The starting design is a nanobody of 116 residues, set against a response regulatory domain-containing protein from an unclassified member of the Nitrospirota.

Target sequence: MLVAEDSLTGLKLIEKALADAGYETVTATDGEEADRKIRTEPLDAAIIDIVMPKKNGYQVCRELRKDPNYQYLPIIFISSKNEASDRIWGLRQGANEYLVKPFQMTDLVNTLRKYIPIS

Starting nanobody sequence: QVQLQESGGGLVQAGGSLRLSCVASGRTISDDYMVWFRQAPGKERKFVAAIYETDLIYAESVKGRFTISRDNAKNTVHLQMNSLKPEDTAVYYCHSMDQITLRKYWGKGTQVTVSS

Predicted structure:
Amino acid sequence: MLVAEDSLTGLKLIEKALADAGYETVTATDGEEADRKIRTEPLDAAIIDIVMPKKNGYQVCRELRKDPNYQYLPIIFISSKNEASDRIWGLRQGANEYLVKPFQMTDLVNTLRKYIPIS
Amino acid sequence: QVQLQESGGGLVQAGGSLRLSCVASGRTISDDYMVWFRQAPGKERKFVAAIYETDLIYAESVKGRFTISRDNAKNTVHLQMNSLKPEDTAVYYCHSMDQITLRKYWGKGTQVTVSS
């Protein structure tokens, strides 16, 4: 799966939690890199931070959902933006889930299992 | 300097109607995610309605009673509130978010009071 996060510390924490849960990861540190990798790598899901350089997570998700090839790709937003309007807008862009930072890594893994069971 | 100015609030009897307006200056809001929030005394601010292009979103508590609309020529967003109830009493805030930079702007709010 893809993890798009511009904080290297945040990326490493998420990578480790996903690896411990048995998921393989591809990483990106900005929205243009995330968009490119989602379209070129064989991915089962994407975890996308909303605030990123070059292209924000809303833009990435909105553009992906315009492409029929990515209409059903599970997308989980992660964000420090915690207004009710932020969650509503994120889900309206076509994301499947919206997790507010800080979140427990177990919550992230449990959320992913809804879309990508390991076994 | 970006400013959002709400107007149209006031005192109204239950069952009545009000129309709120939010006029923006300092930026064009035609491409923004525009939102109305409301905040009752002692409670947290709650989502009411939003508009982006032709996409309209309503809180369940206001569906069928409130209508959000936009007049791009006047750089204005409206909230038509019908069948008002005492629980609609709150300060109503206009809110915008730039879809590229994600910057957020808030109005100062307009008081709506619905008497029983």

Every structure and outcome here is a computed prediction, and none rests on a binding measurement. Residues are numbered sequentially along each chain, without an antibody numbering scheme.

The nanobody lies across a target helix bearing Ser85, Asp86, Ile88, Trp89 and Arg92. Its CDR1 and the framework residues Phe37 and Phe47 gather around Ser85, while CDR2 covers Ile88, Trp89 and Arg92. CDR3 spans from this helix to the target's Tyr58 and loop residues Asn56 and Lys81. This design is the first baseline, the best design so far, on which each round's edits are made.

## Round 1: positions 33 and 102

Tyr33 to His in CDR1 is paired with Leu102 to Tyr in CDR3. Tyr33 hydrogen-bonds to the backbone of the target's Ser85 and touches Ser85 and Trp89, while Leu102 rests against the target's Asn56, Tyr58 and Lys81.

Computationally, this variant binds far less favorably than the baseline. It has no reliable placement, so its contacts are unknown. Histidine may fall short of the hydrogen bond, or tyrosine may crowd the leucine's site.

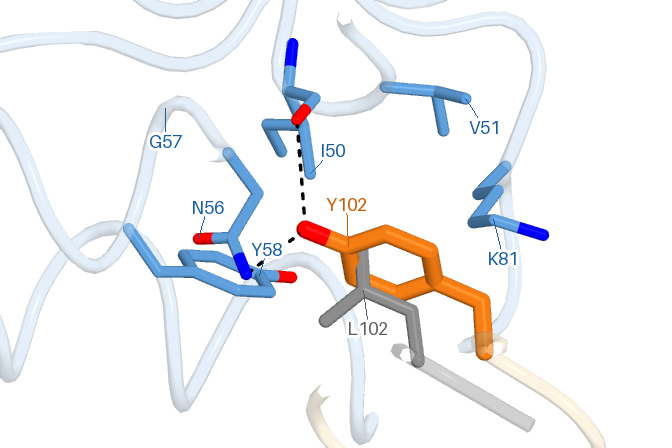
Leu102 to Tyr near the target's Asn56, Tyr58 and Lys81, with the old side chain gray, the new one orange and target residues blue. In every panel, a dashed line is a polar contact in that particular model; only those that persist from model to model count as bonds in the text.

## Round 2: positions 55 and 104

Asp55 to Leu in CDR2 and Lys104 to Val in CDR3 remove two charges. Asp55 lies against the target's Arg92 in a salt bridge. Lys104 bridges to the target's Asp86, though it also sits near the like charge of Lys81.

The predicted grip on the target loosens sharply, and no dependable pose emerges. Neither hydrocarbon side chain can form a salt bridge, a plausible cause.

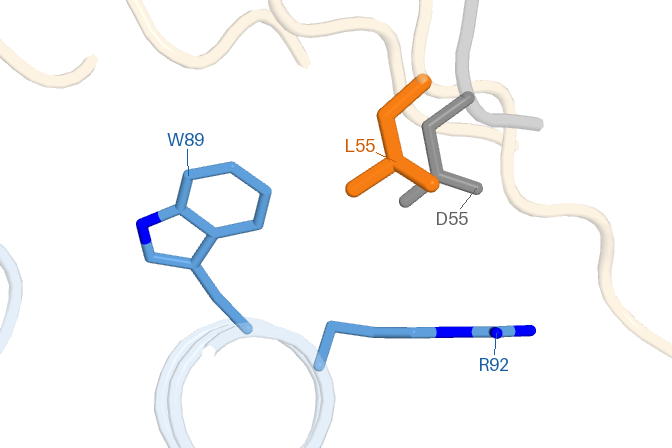
Asp55 to Leu beside the target's Trp89 and Arg92.

## Round 3: positions 57 and 100

The edits are Ile57 to Val in CDR2 and Ile100 to Gln in CDR3. Ile57 leans on the target's Ile88 and Arg92, and Ile100 hydrogen-bonds through its backbone to the target's Asn56.

Relative to the baseline, the pair is predicted to strongly disfavor complex formation, and the docking is uncertain. Glutamine could still make a backbone bond, so valine's shorter reach is one suspect, though an unconfirmed one.

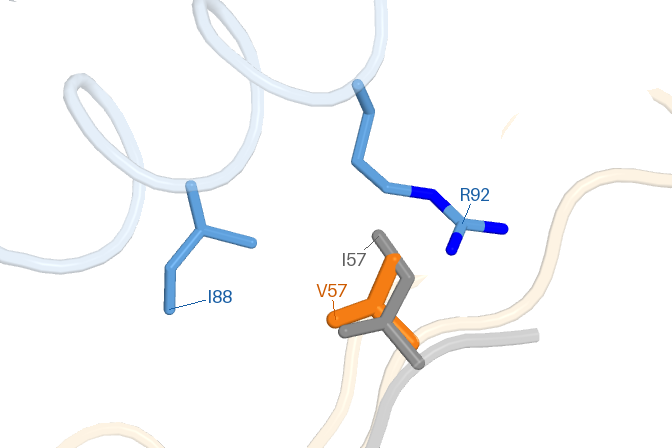
Ile57 to Val with the target's Ile88 and Arg92.

## Round 4: positions 33 and 100

Tyr33 to Phe removes the hydroxyl from the ring that meets the target's Ser85 and Trp89. Ile100 to Met changes the residue whose backbone binds the target's Asn56.

With these edits, predicted affinity falls steeply, and the nanobody cannot be placed with confidence. Phenylalanine cannot donate tyrosine's hydrogen bond, but whether that explains so large a drop is unclear.

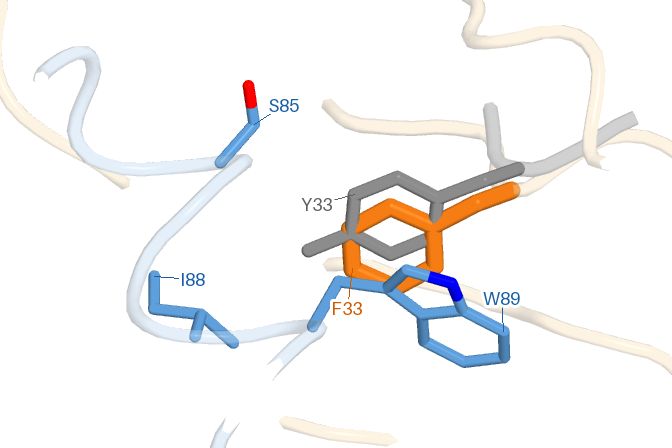
Tyr33 to Phe near the target's Ser85, Ile88 and Trp89.

## Round 5: positions 55 and 100

Asp55 to Gln neutralizes the partner of the target's Arg92. Ile100 to Thr puts a smaller, polar side chain at the backbone link to the target's Asn56.

In the model, the variant binds much less favorably than the baseline and has no settled orientation. Glutamine can hydrogen-bond to arginine but offers no opposite charge, which may matter here.

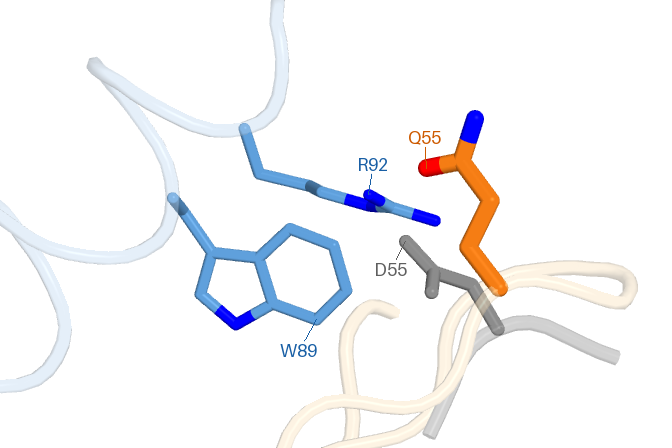
Asp55 to Gln next to the target's Trp89 and Arg92.

## Round 6: positions 57 and 97

Ile57 to Asp puts a charge where the nanobody touches the target's Ile88 and Arg92. Met97 to Trp enlarges a CDR3 residue that rests on the target's Trp89.

The modelled grip weakens greatly, leaving no trustworthy pose. A carboxylate could be costly to bury against Ile88, and the rigid indole may not fit where methionine does.

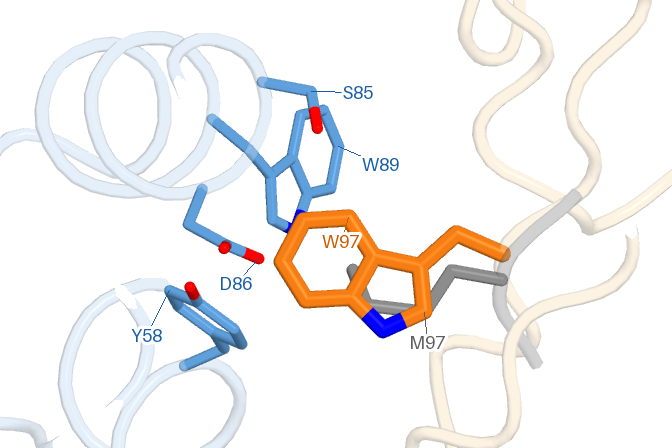
Met97 to Trp among the target's Tyr58, Ser85, Asp86 and Trp89.

## Round 7: positions 55 and 56

Asp55 to Ser and Leu56 to Ile alter neighbors that both hold the target's Arg92, the first by a salt bridge and the second by a backbone hydrogen bond.

The calculation suggests that these edits heavily disfavor the complex, whose geometry remains unresolved. Serine gives up the charge, and isoleucine's branching close to the main chain might disturb the backbone bond.

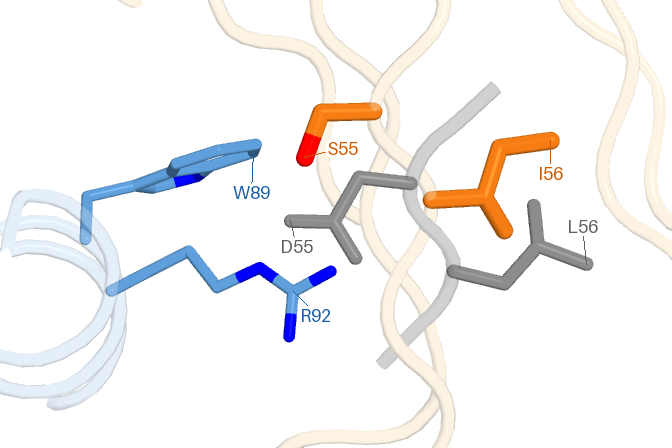
Asp55 to Ser and Leu56 to Ile by the target's Trp89 and Arg92.

## Round 8: positions 100 and 104

Ile100 to Thr, at the backbone bond to the target's Asn56, now accompanies Lys104 to Glu. This reverses the charge that lies between the target's Lys81 and Asp86.

Expected affinity drops far below the baseline's, with no credible binding arrangement. Glutamate might attract Lys81, but it would also replace the salt bridge to Asp86 with repulsion.

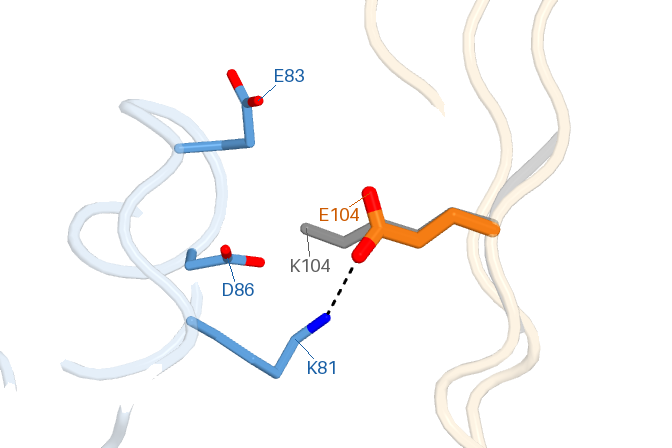
Lys104 to Glu facing the target's Lys81, Glu83 and Asp86.

## Round 9: positions 97 and 100

Met97 to Glu replaces a nonpolar contact with the target's Trp89 by an acidic side chain. It comes with Ile100 to Thr, at the backbone bond to the target's Asn56.

Computationally, this variant binds far more favorably than the baseline, and both edits are carried forward. Glu97 forms a salt bridge with the target's Lys81, despite lying near the like charge of Asp86, and Thr100 keeps the backbone bond. The nanobody's Leu102 leaves Lys81 and now meets the target's Ile50, Val51, Asn56 and Tyr58. Its Asp55 lies less snugly against Arg92 but retains the salt bridge.

The new charge pair is the likeliest explanation, especially as Thr100 also appears in two poorly rated variants. Neither edit is tested alone, however.

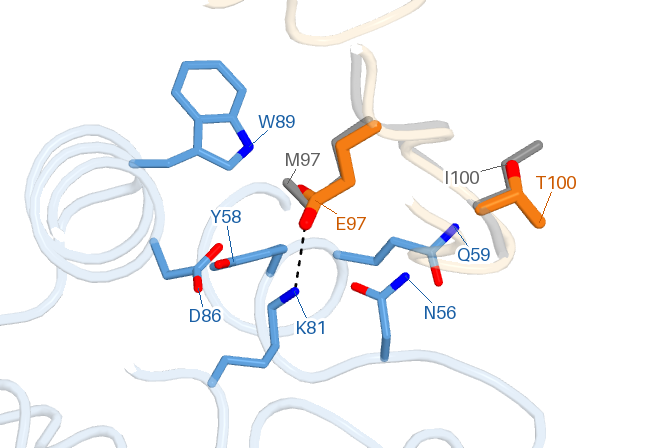
Met97 to Glu and Ile100 to Thr with the target's Asn56, Tyr58, Lys81, Asp86 and Trp89.

## Round 10: positions 57 and 102

Ile57 to Tyr adds a ring at the contact with the target's Ile88 and Arg92. Leu102 to Ile reshapes the side chain nestled against the target's Ile50, Val51, Asn56 and Tyr58.

The predicted grip is much looser than the new baseline's, and the placement is unreliable. Both positions remain largely hydrophobic, so shape may be the problem.

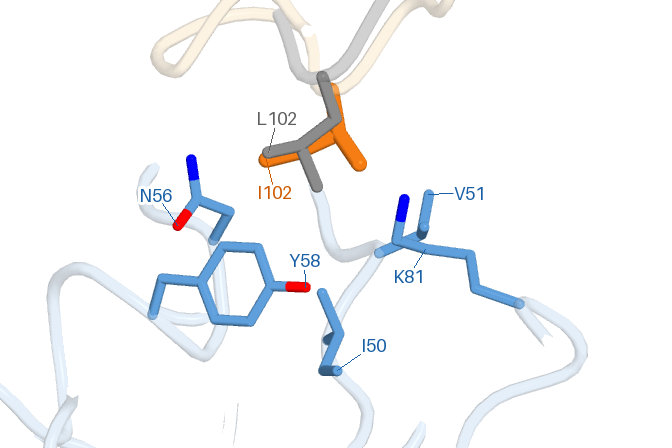
Leu102 to Ile amid the target's Ile50, Val51, Asn56 and Tyr58.

## Round 11: positions 97 and 99

Glu97 to Gln neutralizes the partner of the target's Lys81. Gln99 to Met changes a CDR3 residue that both touches and hydrogen-bonds to the target's Trp89, while its backbone binds Asn56.

Relative to the baseline, the edits are predicted to disfavor binding by a wide margin. Gln97 only grazes Lys81 and Asp86. Met99 keeps the backbone bond and touches the target's Tyr58 and Trp89, but loses the hydrogen bond to Trp89. The nanobody's Lys104 is no longer close to Lys81, yet that relief and the added packing apparently cannot repay two lost polar interactions.

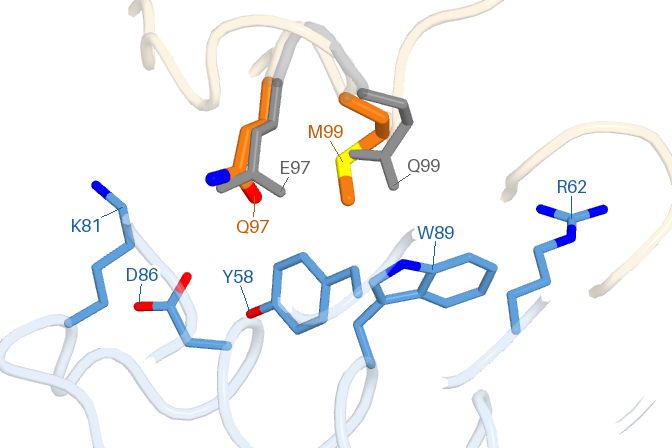
Glu97 to Gln and Gln99 to Met near the target's Tyr58, Lys81, Asp86 and Trp89.

## Round 12: positions 33 and 35

Tyr33 to Leu and Val35 to Ser both lie in CDR1. Both original residues touch the target's Ser85, and Tyr33 also bonds to its backbone and meets Trp89.

With these edits, computed affinity falls markedly. Leu33 touches only Trp89, and Ser35 makes no lasting contact. The nanobody's Asp55 settles against Arg92 again, but its Arg45 loses a salt bridge that the baseline makes with the target's Glu83. Withdrawing two contacts from Ser85 at once may leave it poorly covered.

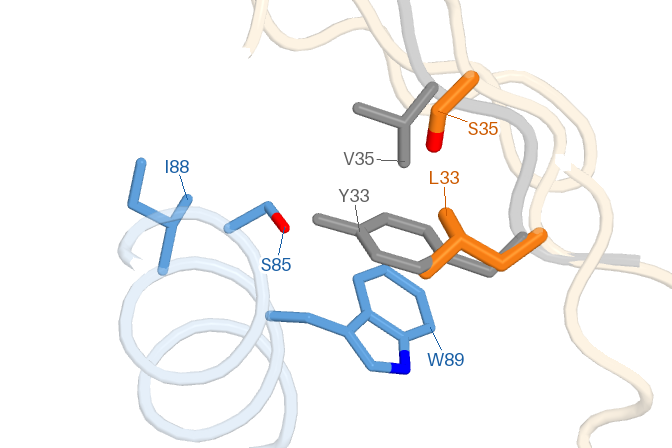
Tyr33 to Leu and Val35 to Ser opposite the target's Ser85, Ile88 and Trp89.

## Round 13: positions 33 and 55

Tyr33 to Phe removes the hydroxyl at the contact with the target's Ser85 and Trp89. Asp55 to Arg reverses the charge facing the target's Arg92.

The modelled variant binds less favorably than the baseline. Phe33 keeps both packing contacts without the hydrogen bond. Arg55 merely brushes the target's Arg62, Trp89 and Arg92, and the nanobody's Leu56 loses its backbone bond to Arg92. The loss of both links to that arginine probably contributes.

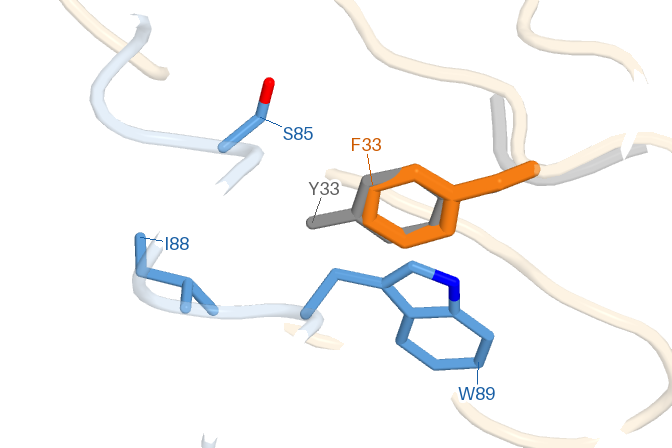
Tyr33 to Phe alongside the target's Ser85, Ile88 and Trp89.

## Round 14: positions 33 and 56

Tyr33 to Leu returns at the contact with the target's Ser85 and Trp89. Its partner is Leu56 to Met, where the backbone binds the target's Arg92.

The predicted grip tightens, and both edits enter the baseline. Leu33 touches Trp89 alone, Met56 preserves the backbone bond, and the nanobody's Ile57 gains a contact with Trp89. The smaller leucine may let Ile57 approach the indole, although round 12 shows no such gain, and methionine's share cannot be separated. Tyrosine's hydrogen bond is evidently dispensable in this setting, which casts suspicion on Ser35 in round 12.

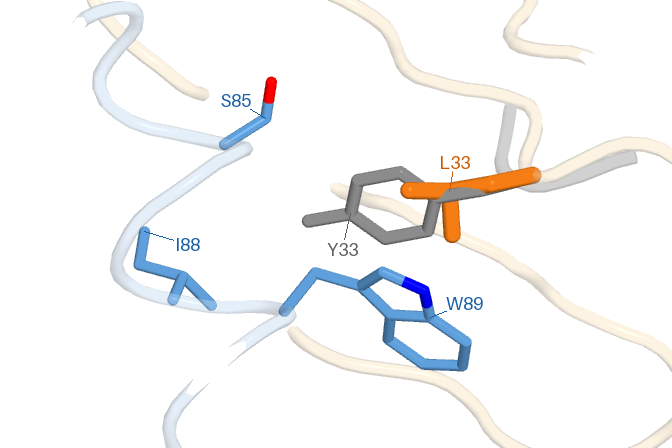
Tyr33 to Leu against the target's Ser85, Ile88 and Trp89.

## Round 15: positions 55 and 57

Asp55 to Pro replaces the salt-bridge partner of the target's Arg92. Ile57 to Val shortens a side chain that now touches the target's Ile88, Trp89 and Arg92.

Relative to the new baseline, the pair is expected to strongly disfavor the complex. Pro55 has no persistent contact, Val57 reaches only Ile88, and the nanobody's Phe37 parts from the target's Ser85. CDR2 seems to lose much of its hold on the helix.

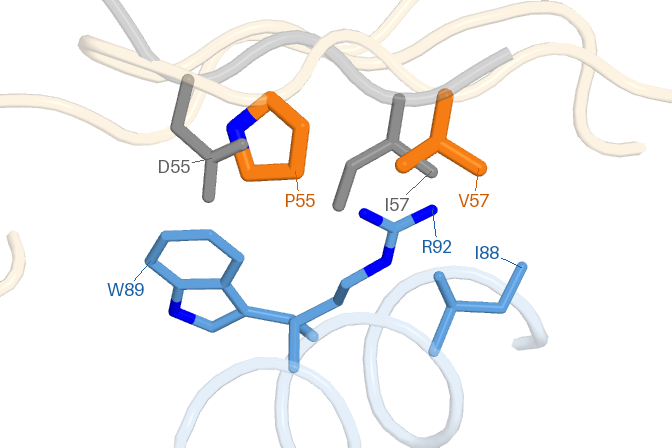
Asp55 to Pro and Ile57 to Val with the target's Ile88, Trp89 and Arg92.

## Round 16: positions 33 and 104

Leu33 to Glu places a charge at the contact with the target's Trp89. Lys104 to Arg keeps the positive charge that pairs with the target's Asp86 near Lys81.

Predicted affinity falls sharply, and no convincing pose is found. Glutamate seems ill-suited to covering an indole, though the bulkier arginine could also be responsible.

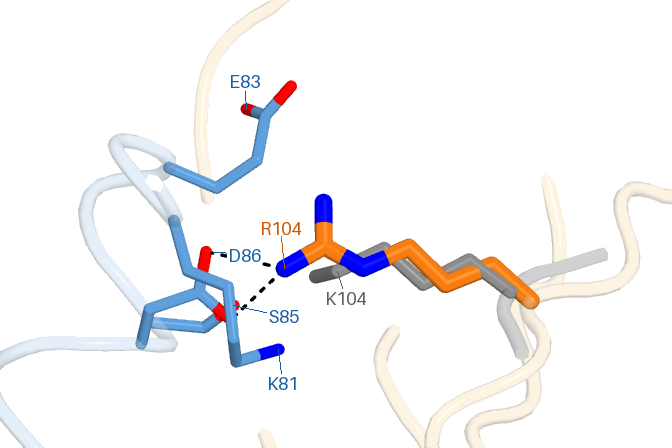
Lys104 to Arg near the target's Lys81, Glu83, Ser85 and Asp86.

## Round 17: positions 33 and 104

Leu33 to Tyr restores the original residue beside the target's Trp89. Lys104 to Asp reverses the charge that bridges to the target's Asp86 and neighbors Lys81.

Computationally, the variant binds less favorably than the baseline. Tyr33 touches Trp89 and regains its contact and hydrogen bond with Ser85, but the nanobody's Ile57 loses Trp89, consistent with competition for space. Asp104 finds no steady partner, so the lost salt bridge may add to the cost.

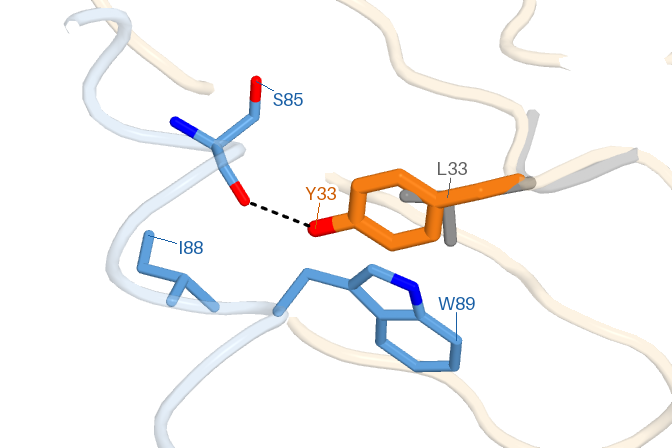
Leu33 to Tyr beside the target's Ser85, Ile88 and Trp89.

## Round 18: positions 55 and 102

Asp55 to Gln again removes the charge opposite the target's Arg92. Leu102 to Glu brings a charge into the contact with the target's Ile50, Val51, Asn56 and Tyr58.

The computed grip slackens greatly, and the binding geometry is uncertain. The variant probably suffers from losing a salt bridge, from forcing a carboxylate into a largely nonpolar patch, or from both.

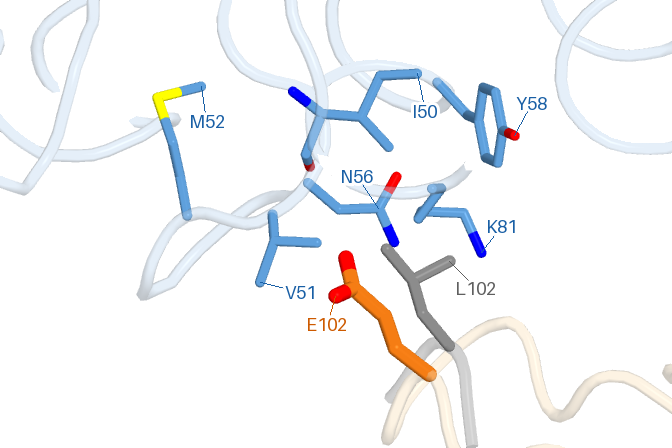
Leu102 to Glu, laid onto the earlier design's pose, among the target's Ile50, Val51, Asn56 and Tyr58.

## Round 19: positions 56 and 102

Met56 to Ala trims the residue whose backbone binds the target's Arg92. Leu102 to Asn puts an amide against the target's Ile50, Val51, Asn56 and Tyr58.

Relative to the baseline, these edits are predicted to disfavor binding heavily, with no reliable docking. Alanine could still make the backbone bond, so the loss of leucine's hydrophobic surface is the more obvious, if unproven, cause.

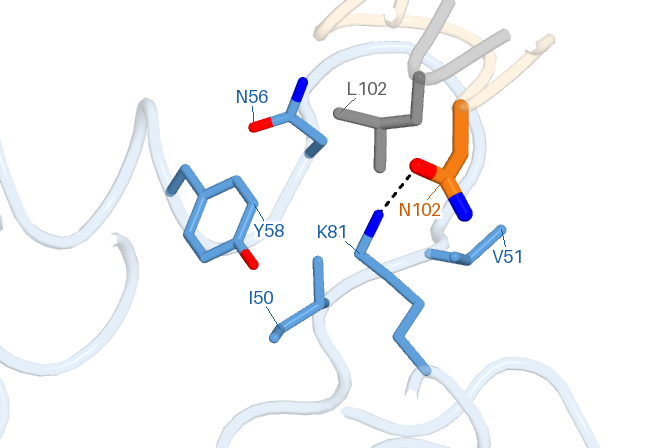
Leu102 to Asn by the target's Ile50, Val51, Asn56 and Tyr58.

## What the target asks of a binder

The best design is that of round 14, carrying Tyr33 to Leu, Leu56 to Met, Met97 to Glu and Ile100 to Thr. It is predicted to bind far better than the starting design, with a confidently modelled interface.

Final nanobody sequence: QVQLQESGGGLVQAGGSLRLSCVASGRTISDDLMVWFRQAPGKERKFVAAIYETDMIYAESVKGRFTISRDNAKNTVHLQMNSLKPEDTAVYYCHSEDQTTLRKYWGKGTQVTVSS

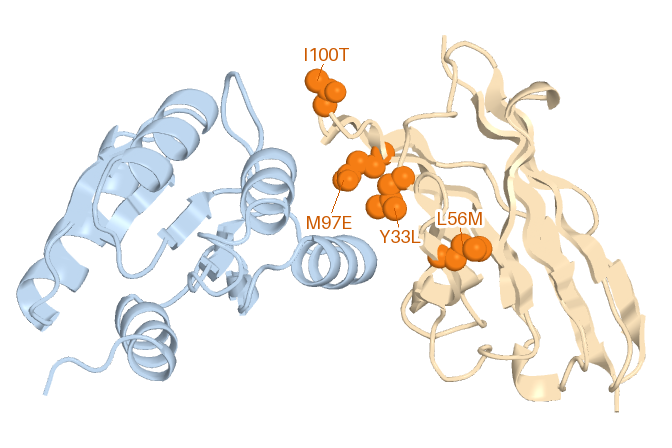
The whole final complex, with the target pale blue, the nanobody pale orange and side chains that differ from the start as orange spheres.

The predictions favor nonpolar cover for the target's helix. The nanobody's Leu33, Tyr52 and Ile57 surround Trp89, with Gln99 adding a hydrogen bond. Its Val35, Phe37 and Phe47 cover Ser85, and Phe47 and Ile57 meet Ile88. Elsewhere, its Leu102 fits against the target's Ile50, Val51, Asn56 and Tyr58, and its Trp106 touches Glu83.

They also favor three charge pairs: the nanobody's Asp55 with the target's Arg92, Glu97 with Lys81, and Lys104 with Asp86. Nanobody positions 56 and 100 bind Arg92 and Asn56 through their backbones, so the contacts do not explain any preference for methionine and threonine there.

Because every edit comes in a pair, individual preferences remain inferences. With that caution, the predictions argue against removing or reversing those charges, introducing an acid at 33 or 57, making 35 or 102 polar, dropping the amide at 99, and changing the shape of Ile57 or Leu102, even conservatively.